Target, the [ribosomal protein bS18]-alanine N-acetyltransferase of a Marinimicrobia bacterium: MLSQYIYQNMNMSRLMIVRAENNHLKDIVNIEGHSFGKPWTYQSFSSEIMNEAGSNWVYVNNNQVKGYLFGWKIDFDYHINNIAVDVLERRKGIAGKMIDNIIFNLNIKNIFLEVSALNTEAIKLYQKIGFKESGVRLKYYHDRSDAILYQMKIK

Starting nanobody: QVQLQESGGGLVQAGGSLRLSCAVSGSIKIIKDMDWYRQAPGKQRELVASLAHNGDTNYADSVKGRFTITRDNAKNTVYLQMNSLKPEDTAVYYCHAFILASGGDGLFQDYWGQGTQVTVSS

Predicted complex (target, then binder):
């Protein structure tokens, strides 16, 4: 009875989060274009789906992608390369749910990401989720903004 | 340790072509980005071409349409094909890569080659 309740709650989260496939790319590119000043291309997302280290996920509702998480699983570490949520679906915890999915399903010990120091909204989100600053790469981005390195240790 | 070694530089006439190579060796888990920079005497180092892990390329305006960056994953090697060379392309060219090395704390780090001279005569 209790394990069935727990399983049902976990399954609802997993049923809405699936592996990214080529049929998601139109929605992904649309969200990407509205989210970033220098968006990844369709070909770039397609290339990452083919990457051997790739562990890429989409949050889907009514056959529409509402968010995506692209990254690499290397040993017990997950490196976030791109994460976004549809503008109309923000503040619903979708980013956190996608991160929880990789923690639960992939036996991850650490999550790493890099974010522009200018992206204050993303930084707020990462700190709320439990990421801590682990370093800075000066003038890393093409717009010459610094990259702030974040790490979240699991357990 | 991880090392980057450039080759293919030299002297070439204006309008000519050169192909630079940069081989990455050592204990590598994964290569994220590979780039070419250049530095002319008395000037700051500038990005020439970048090749992101997802296949995205970017070029400096001064080389767009003339230079092409490519990668051979089997050889851990990045190339810069330089066509229609101009005297203004004369510089030391540096390979750069953002690499996760085997062993360590799981962080990507910057690695640089020693550079290769390209001289374009008019």
């Amino acid at each position: 009875m209790l394990s069935q309740y727990i399983y049902q709650n976990m399954n609802m989260s997993r049923l809405m989060i699936v592996r990214a496939e080529n049929n998601h790319l139109k929605d992904i590119v649309n969200i990407e274009g509205h989210s970033f000043g220098k968006p990844w291309t369709y070909q770039s997302f397609s290339s990452e789906i083919m990457n051997e280290a790739g562990s890429n996920w989409v949050y889907v509702n009514n056959n529409q992608v509402k968010g995506y998480l692209f990254g690499w699983k290397i040993d017990f570490d997950y490196h976030i390369n791109n994460i976004a949520v549809d503008v109309l679906e923000r503040r619903k915890g979708i980013a956190g749910k996608m991160i929880d999915n990789i923690i639960f399903n992939l036996n991850i010990k650490n999550i790493f990401l890099e974010v522009s120091a200018l992206n204050t909204e993303a930084i707020k989100l990462y700190q709320k989720i439990g990421f801590k600053e682990s370093g800075v790469r000066l003038k890393y981005y093409h717009d010459r903004s610094d990259a702030i390195l974040y790490q979240m240790k699991i357990k | 340790q991880v090392q980057l070694q450039e080759s293919g530089g030299g002297l070439v006439q204006a309008g000519g072509s050169l192909r630079l190579s940069c081989a990455v060796s050592g204990s590598i888990k994964i290569i994220k980005d590979m780039d070419w920079y250049r530095q002319a005497p008395g000037k700051q180092r500038e990005l020439v071409a970048s090749l992101a892990h997802n296949g995205d390329t970017n070029y400096a305006d001064s080389v767009k349409g003339r230079f092409t960056i490519t990668r051979d994953n089997a050889k851990n090697t990045v190339y810069l094909q330089m066509n229609s060379l101009k005297p203004e392309d004369t510089a030391v060219y540096y390979c750069h890569a953002f690499i996760l090395a085997s062993g360590g704390d799981g962080l990507f780090q910057d690695y640089w080659g020693q550079g290769t001279q390209v001289t374009v005569s008019s």

The target's site includes strands carrying W72, I74, H79, N81, F112, E114 and R137, a helix carrying S44 and E48, and loops carrying W40, D75 and Y140. Numbering is sequential along each chain, with no antibody scheme. All structures and binding changes here are computed predictions, not measurements. Each design mutates the template, the best nanobody so far, and is compared with it.

Q: Does K32→Q, in CDR1, reduce the nanobody's predicted affinity for the target?

A: Yes, predicted affinity falls sharply. K32 lies against target W72 and forms a salt bridge with target E114. Glutamine is shorter and neutral, and the design has no reliable modelled placement, which suggests that the charge pair helps anchor the loop.

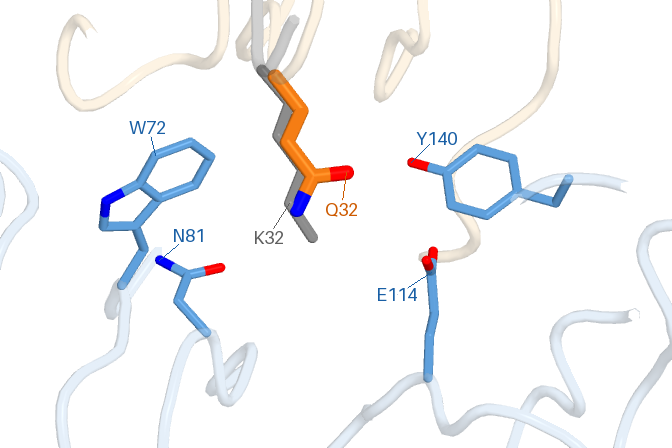
K32→Q near target W72, N81, E114 and Y140, with the old side chain gray, the new one orange and target residues blue. Here and below, any dashes link polar atoms that lie close in one sampled model; the text goes by what most predictions agree on, which may be fewer bonds.

Q: What is the expected affinity change for D33→E, in CDR1?

A: A predicted increase, and this design becomes the template. D33 hydrogen-bonds to target Y140, whereas the longer glutamate only grazes it. Elsewhere, nanobody N58 gains contact with target H142. These contacts do not clearly explain the improvement.

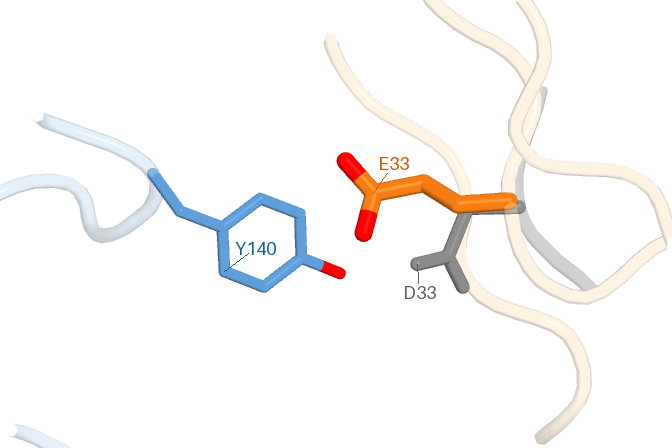
D33→E beside target Y140.

Q: Would L100→Q, in CDR3, be a gain or a loss for predicted binding?

A: A large predicted loss. L100 rests against target I74, a pairing of two hydrophobic side chains. With glutamine, the nanobody's position becomes uncertain, probably because a polar amide suits that surface poorly.

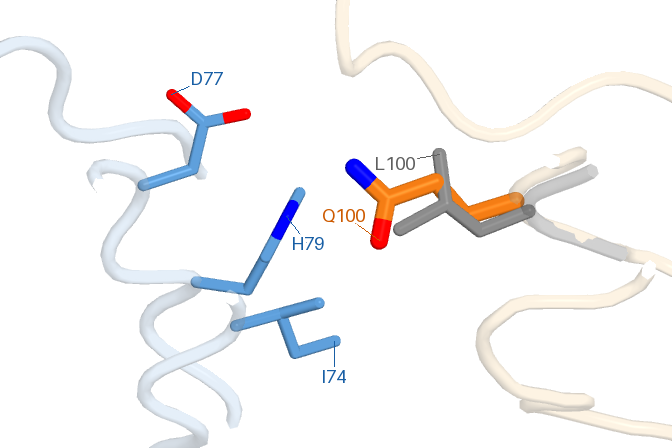
L100→Q near target I74, D77 and H79.

Q: Imagine the template with only D105→G + G106→I, both in CDR3. How would its affinity compare?

A: Lower, by prediction. D105 only brushes target F112, and G105 instead makes a backbone hydrogen bond to target D77. I106 stays as loosely associated with target D77 and H79 as glycine is, and loses a faint touch on F112. Moving a glycine may alter the loop's preferred shape, but neither mutation is tested alone.

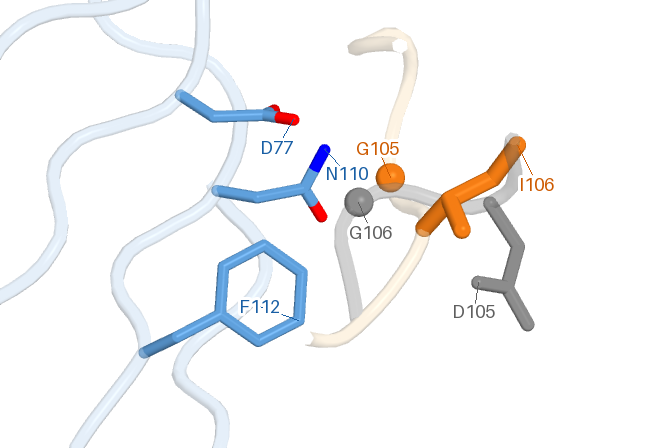
D105→G + G106→I near target D77, N110 and F112.

Q: Does K32→R + D110→Y, in CDR1 and CDR3, reduce predicted affinity?

A: Yes, it is predicted to drop. In the template, K32 pairs with target E114 and D110 with target R137. Arginine keeps the positive charge in a bulkier form, while tyrosine removes the negative one. The modelled complex is too uncertain to show new contacts, and either mutation could be responsible.

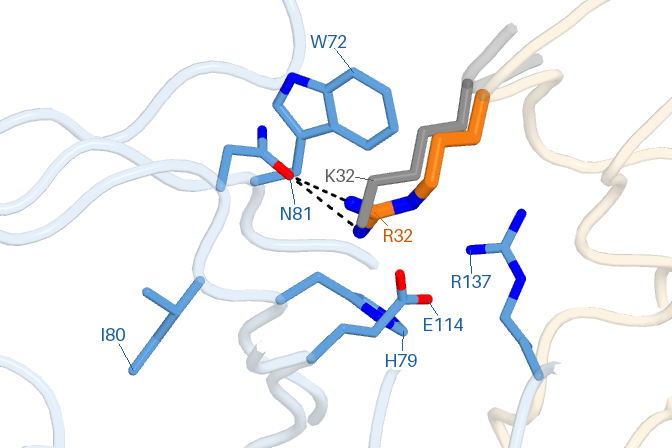
K32→R near target W72, H79, N81, E114 and R137.

Q: What is the expected affinity change for H53→Q + G106→V, in CDR2 and CDR3?

A: A large predicted decrease. H53 sits among target W40, E48, W72 and N81 and hydrogen-bonds to E48, while G106 has only marginal contacts. No dependable binding arrangement emerges for this design. Losing a flat ring among tryptophans could matter, as could stiffening CDR3 with valine.

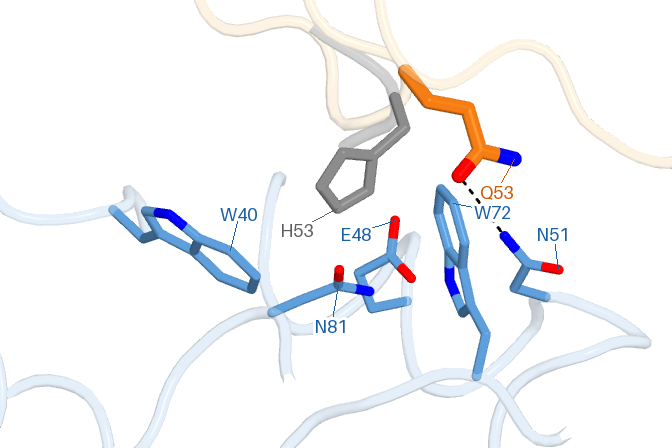
H53→Q among target W40, E48, N51, W72 and N81.

Q: Would F98→Y, in CDR3, be a gain or a loss for predicted binding?

A: A large predicted gain, making this the new template. F98 leans on target R137. Tyrosine keeps that contact and also meets target E114, forming a hydrogen bond. Its hydroxyl likely explains the gain by giving the carboxylate a partner without sacrificing the ring. Nanobody Y37 also picks up target Y141, while N58 leaves target H142.

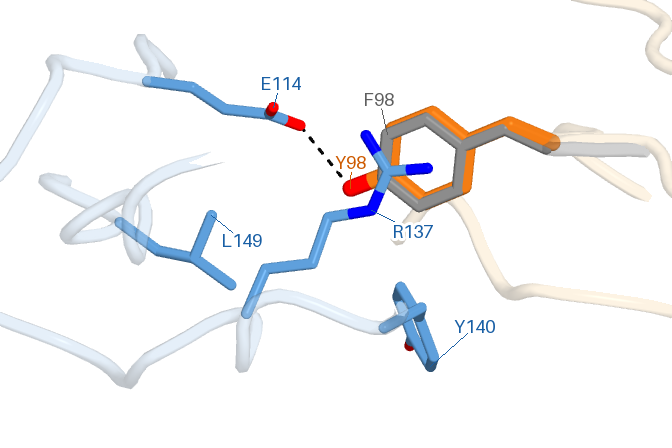
F98→Y near target E114, R137, Y140 and L149.

Q: Suppose a design differs from the template only by D35→N + S50→N, in CDR1 and CDR2. How would its affinity compare?

A: Predicted affinity is roughly unchanged, so the template stays. Neither original residue has a steady target contact, nor does N35, and N50 just skims target H142. Nanobody E33 gains bonds to target R137 and Y140, and Y37 loses target Y141, with no evident net benefit.

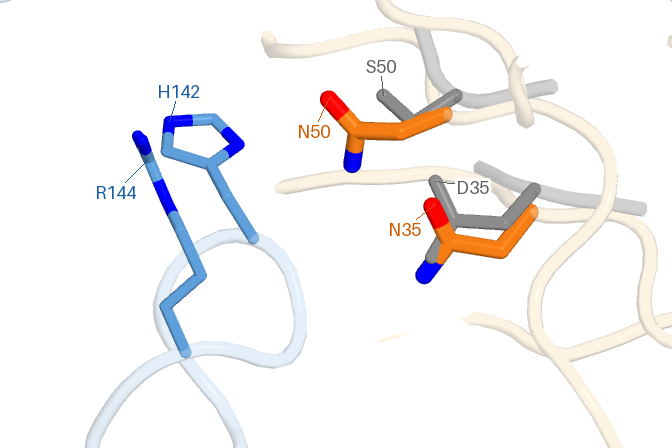
D35→N + S50→N with target H142 and R144.

Q: Does Y98→R + G106→F, both in CDR3, reduce predicted affinity?

A: Yes, the predicted reduction is large. R98 lies against target Y140, giving up the tyrosine's hold on target E114 and R137. F106 makes fuller contact with target D77 and F112 than glycine does. The lost hydrogen bond and a positive charge near R137 are plausible causes, though F106 may contribute.

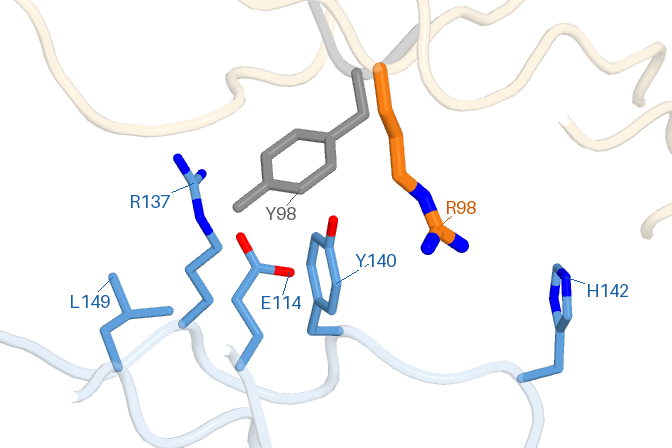
Y98→R near target E114, R137, Y140, H142 and L149.

Q: What is the expected affinity change for L107→I + D110→T, both in CDR3?

A: A predicted decrease. L107 sits against target F112, which isoleucine, branching closer to the backbone, scarcely reaches. T110 loses the aspartate's salt bridge to target R137 and its contact with target Y140. Both positions loosen, so either may account for the result.

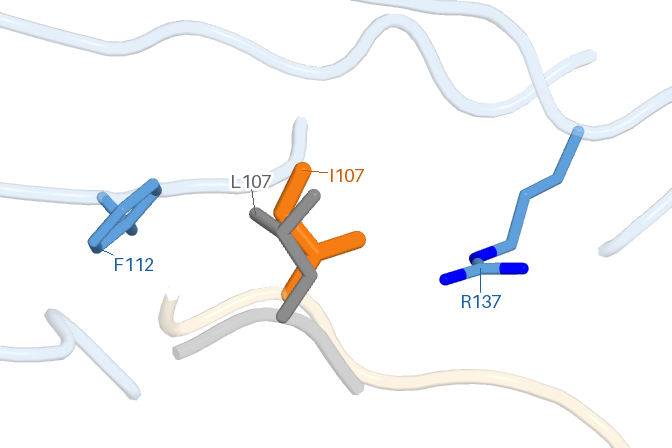
L107→I near target F112 and R137.

Q: Would Y98→H, in CDR3, be a gain or a loss for predicted binding?

A: A predicted loss. Histidine stays against target R137 and hydrogen-bonds to it, but the smaller ring no longer reaches target E114. Nanobody Y37 also loses target Y141. The bond to E114 appears to be worth more than its replacement.

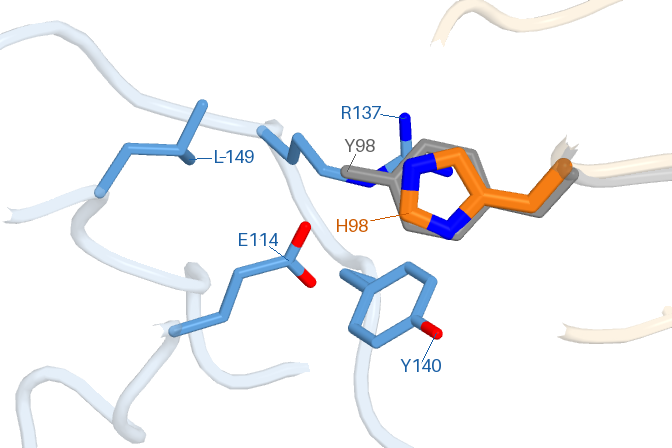
Y98→H near target E114, R137, Y140 and L149.

Q: Picture the template with only D35→S + D110→L, in CDR1 and CDR3. How would its affinity compare?

A: It is predicted to be lower. Position 35 has no steady target contact either way. L110 touches target R137 and Y140 as aspartate does, but cannot form the salt bridge, and nanobody Y98 slips off R137. The missing charge is the likelier cause, although this pair does not isolate it.

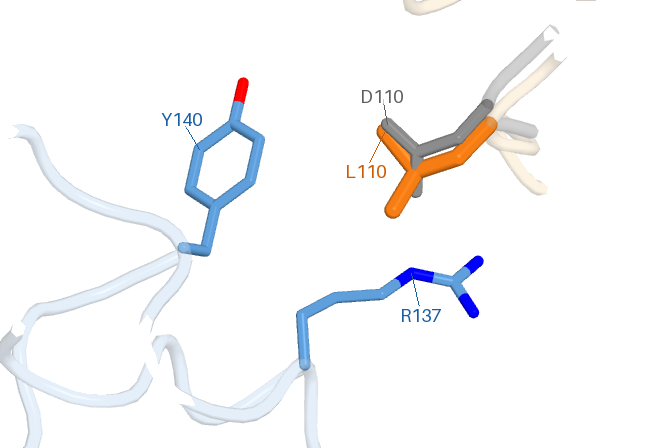
D110→L beside target R137 and Y140.

Q: Does D110→M, in CDR3, reduce predicted affinity?

A: Yes, predicted affinity drops steeply. Methionine keeps contact with target Y140 but loses the salt bridge to target R137, and a new backbone hydrogen bond from nanobody F108 to R137 does not compensate. This single mutation points to a need for negative charge, consistent with the designs carrying tyrosine, threonine or leucine here.

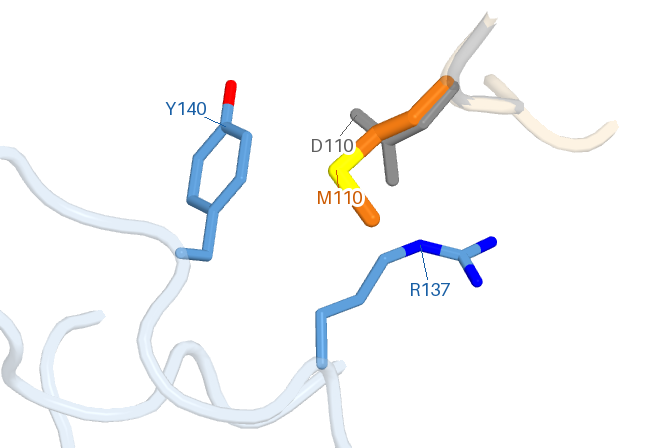
D110→M beside target R137 and Y140.

Q: What is the expected affinity change for I30→R, in CDR1?

A: A predicted decrease. Arginine keeps the isoleucine's contacts with target W72 and I74 and adds a hydrogen bond to target N51, so contacts alone do not explain it. Placing a charge against this hydrophobic patch may cost more than the bond returns.

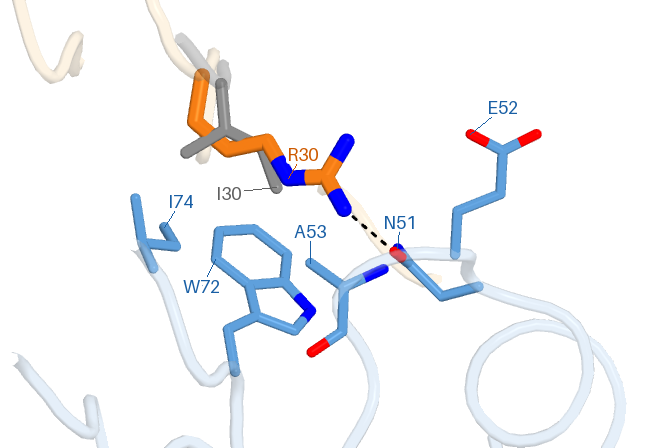
I30→R near target N51, E52, A53, W72 and I74.

Q: Would Y98→K + F108→E, both in CDR3, be a gain or a loss for predicted binding?

A: A large predicted loss. K98 trades target E114 and R137 for target Y140. F108 lies against target W72 and H79, but glutamate leaves them, bonding to R137 and Y140 while coming close to the like-charged E114. The whole nanobody shifts. Losing both rings and adding repulsion probably outweighs the new bonds, though each mutation's share is unknown.

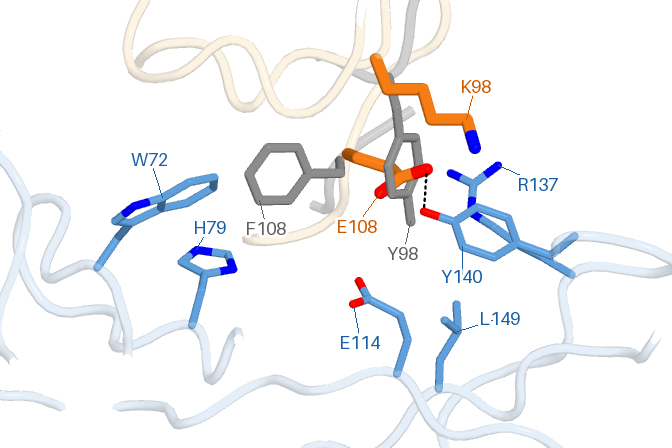
Y98→K + F108→E near target W72, H79, E114, R137, Y140 and L149.

Q: Imagine a design that differs only by I30→M + L107→Q, in CDR1 and CDR3. How would its affinity compare?

A: Higher, by prediction, and both mutations enter the template. M30 covers target W72 and I74 as isoleucine does, and Q107 keeps the leucine's contact with target F112. Flexible, uncharged methionine may fit the patch better, but the unchanged partners reveal neither the cause nor which mutation helps.

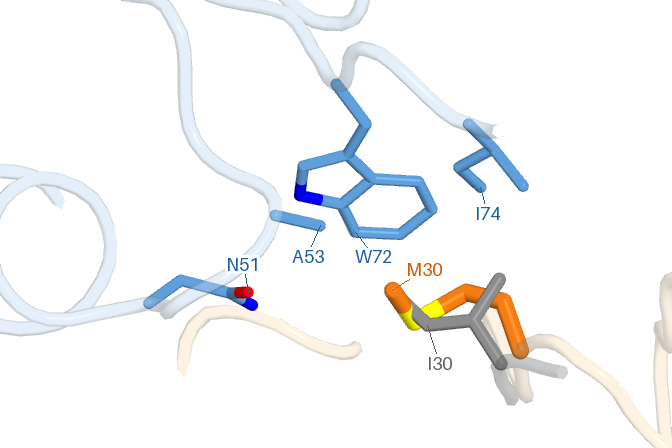
I30→M near target N51, A53, W72 and I74.

Q: Does N54→W + H96→Q, in CDR2 and at the base of CDR3, reduce predicted affinity?

A: No, predicted affinity rises, and both mutations are kept. W54 retains the asparagine's contacts with target W40, S44 and E48, including a backbone hydrogen bond to S44, and extends to target W72 and N81. Its neighbour H53 gives up contact area at W40, E48 and N81. New hydrogen bonds join nanobody K32, D56 and Q107 to target N81, T41 and S134, respectively. Position 96 only grazes target R137 either way, so the large ring filling this space is the likelier, though unproven, contributor.

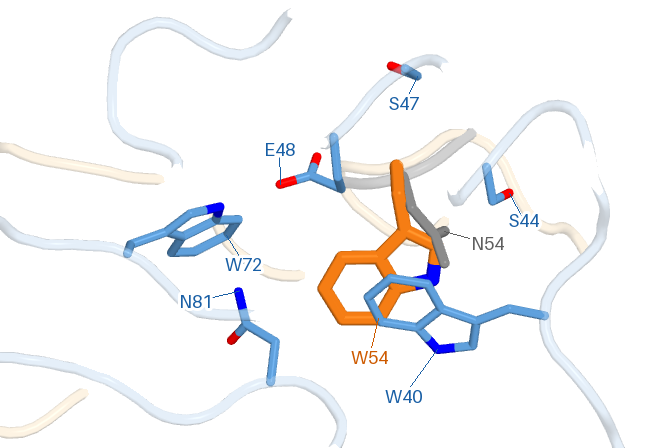
N54→W among target W40, S44, S47, E48, W72 and N81.

The best design overall carries I30→M + D33→E + N54→W + H96→Q + F98→Y + L107→Q. Its interface is modelled with confidence, and it is predicted to bind far better than the starting nanobody.

Final sequence: QVQLQESGGGLVQAGGSLRLSCAVSGSIKMIKEMDWYRQAPGKQRELVASLAHWGDTNYADSVKGRFTITRDNAKNTVYLQMNSLKPEDTAVYYCQAYILASGGDGQFQDYWGQGTQVTVSS

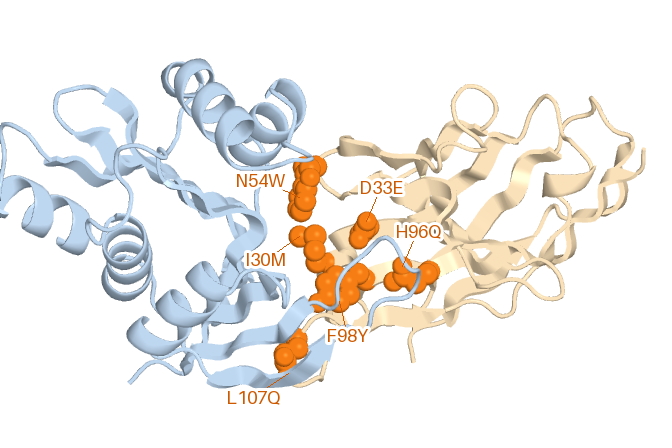
The final complex, with the target pale blue, the nanobody pale orange and side chains that differ from the start as orange spheres.

Around target E114 and R137, the predictions favor matched charges and a well-placed hydroxyl: nanobody K32 and Y98 for E114, and D110 for R137, which E33 also pairs with in the final design. Across target W72, I74 and H79, they favor uncharged, hydrophobic side chains: methionine or isoleucine at 30, leucine at 100 and, on less direct evidence, phenylalanine at 108. By target W40, E48 and W72, the best model uses rings, H53 and W54. Position 107 accepts glutamine beside target F112 and S134.

The predictions argue against removing the charge at 32 or 110, replacing tyrosine at 98, or putting arginine at 30 or glutamine at 100. Designs with a larger residue in place of G106 also fare worse, though always alongside another mutation. An extra hydrogen bond is no guarantee of better predicted binding, especially when it displaces an existing charge pair or hydrophobic contact.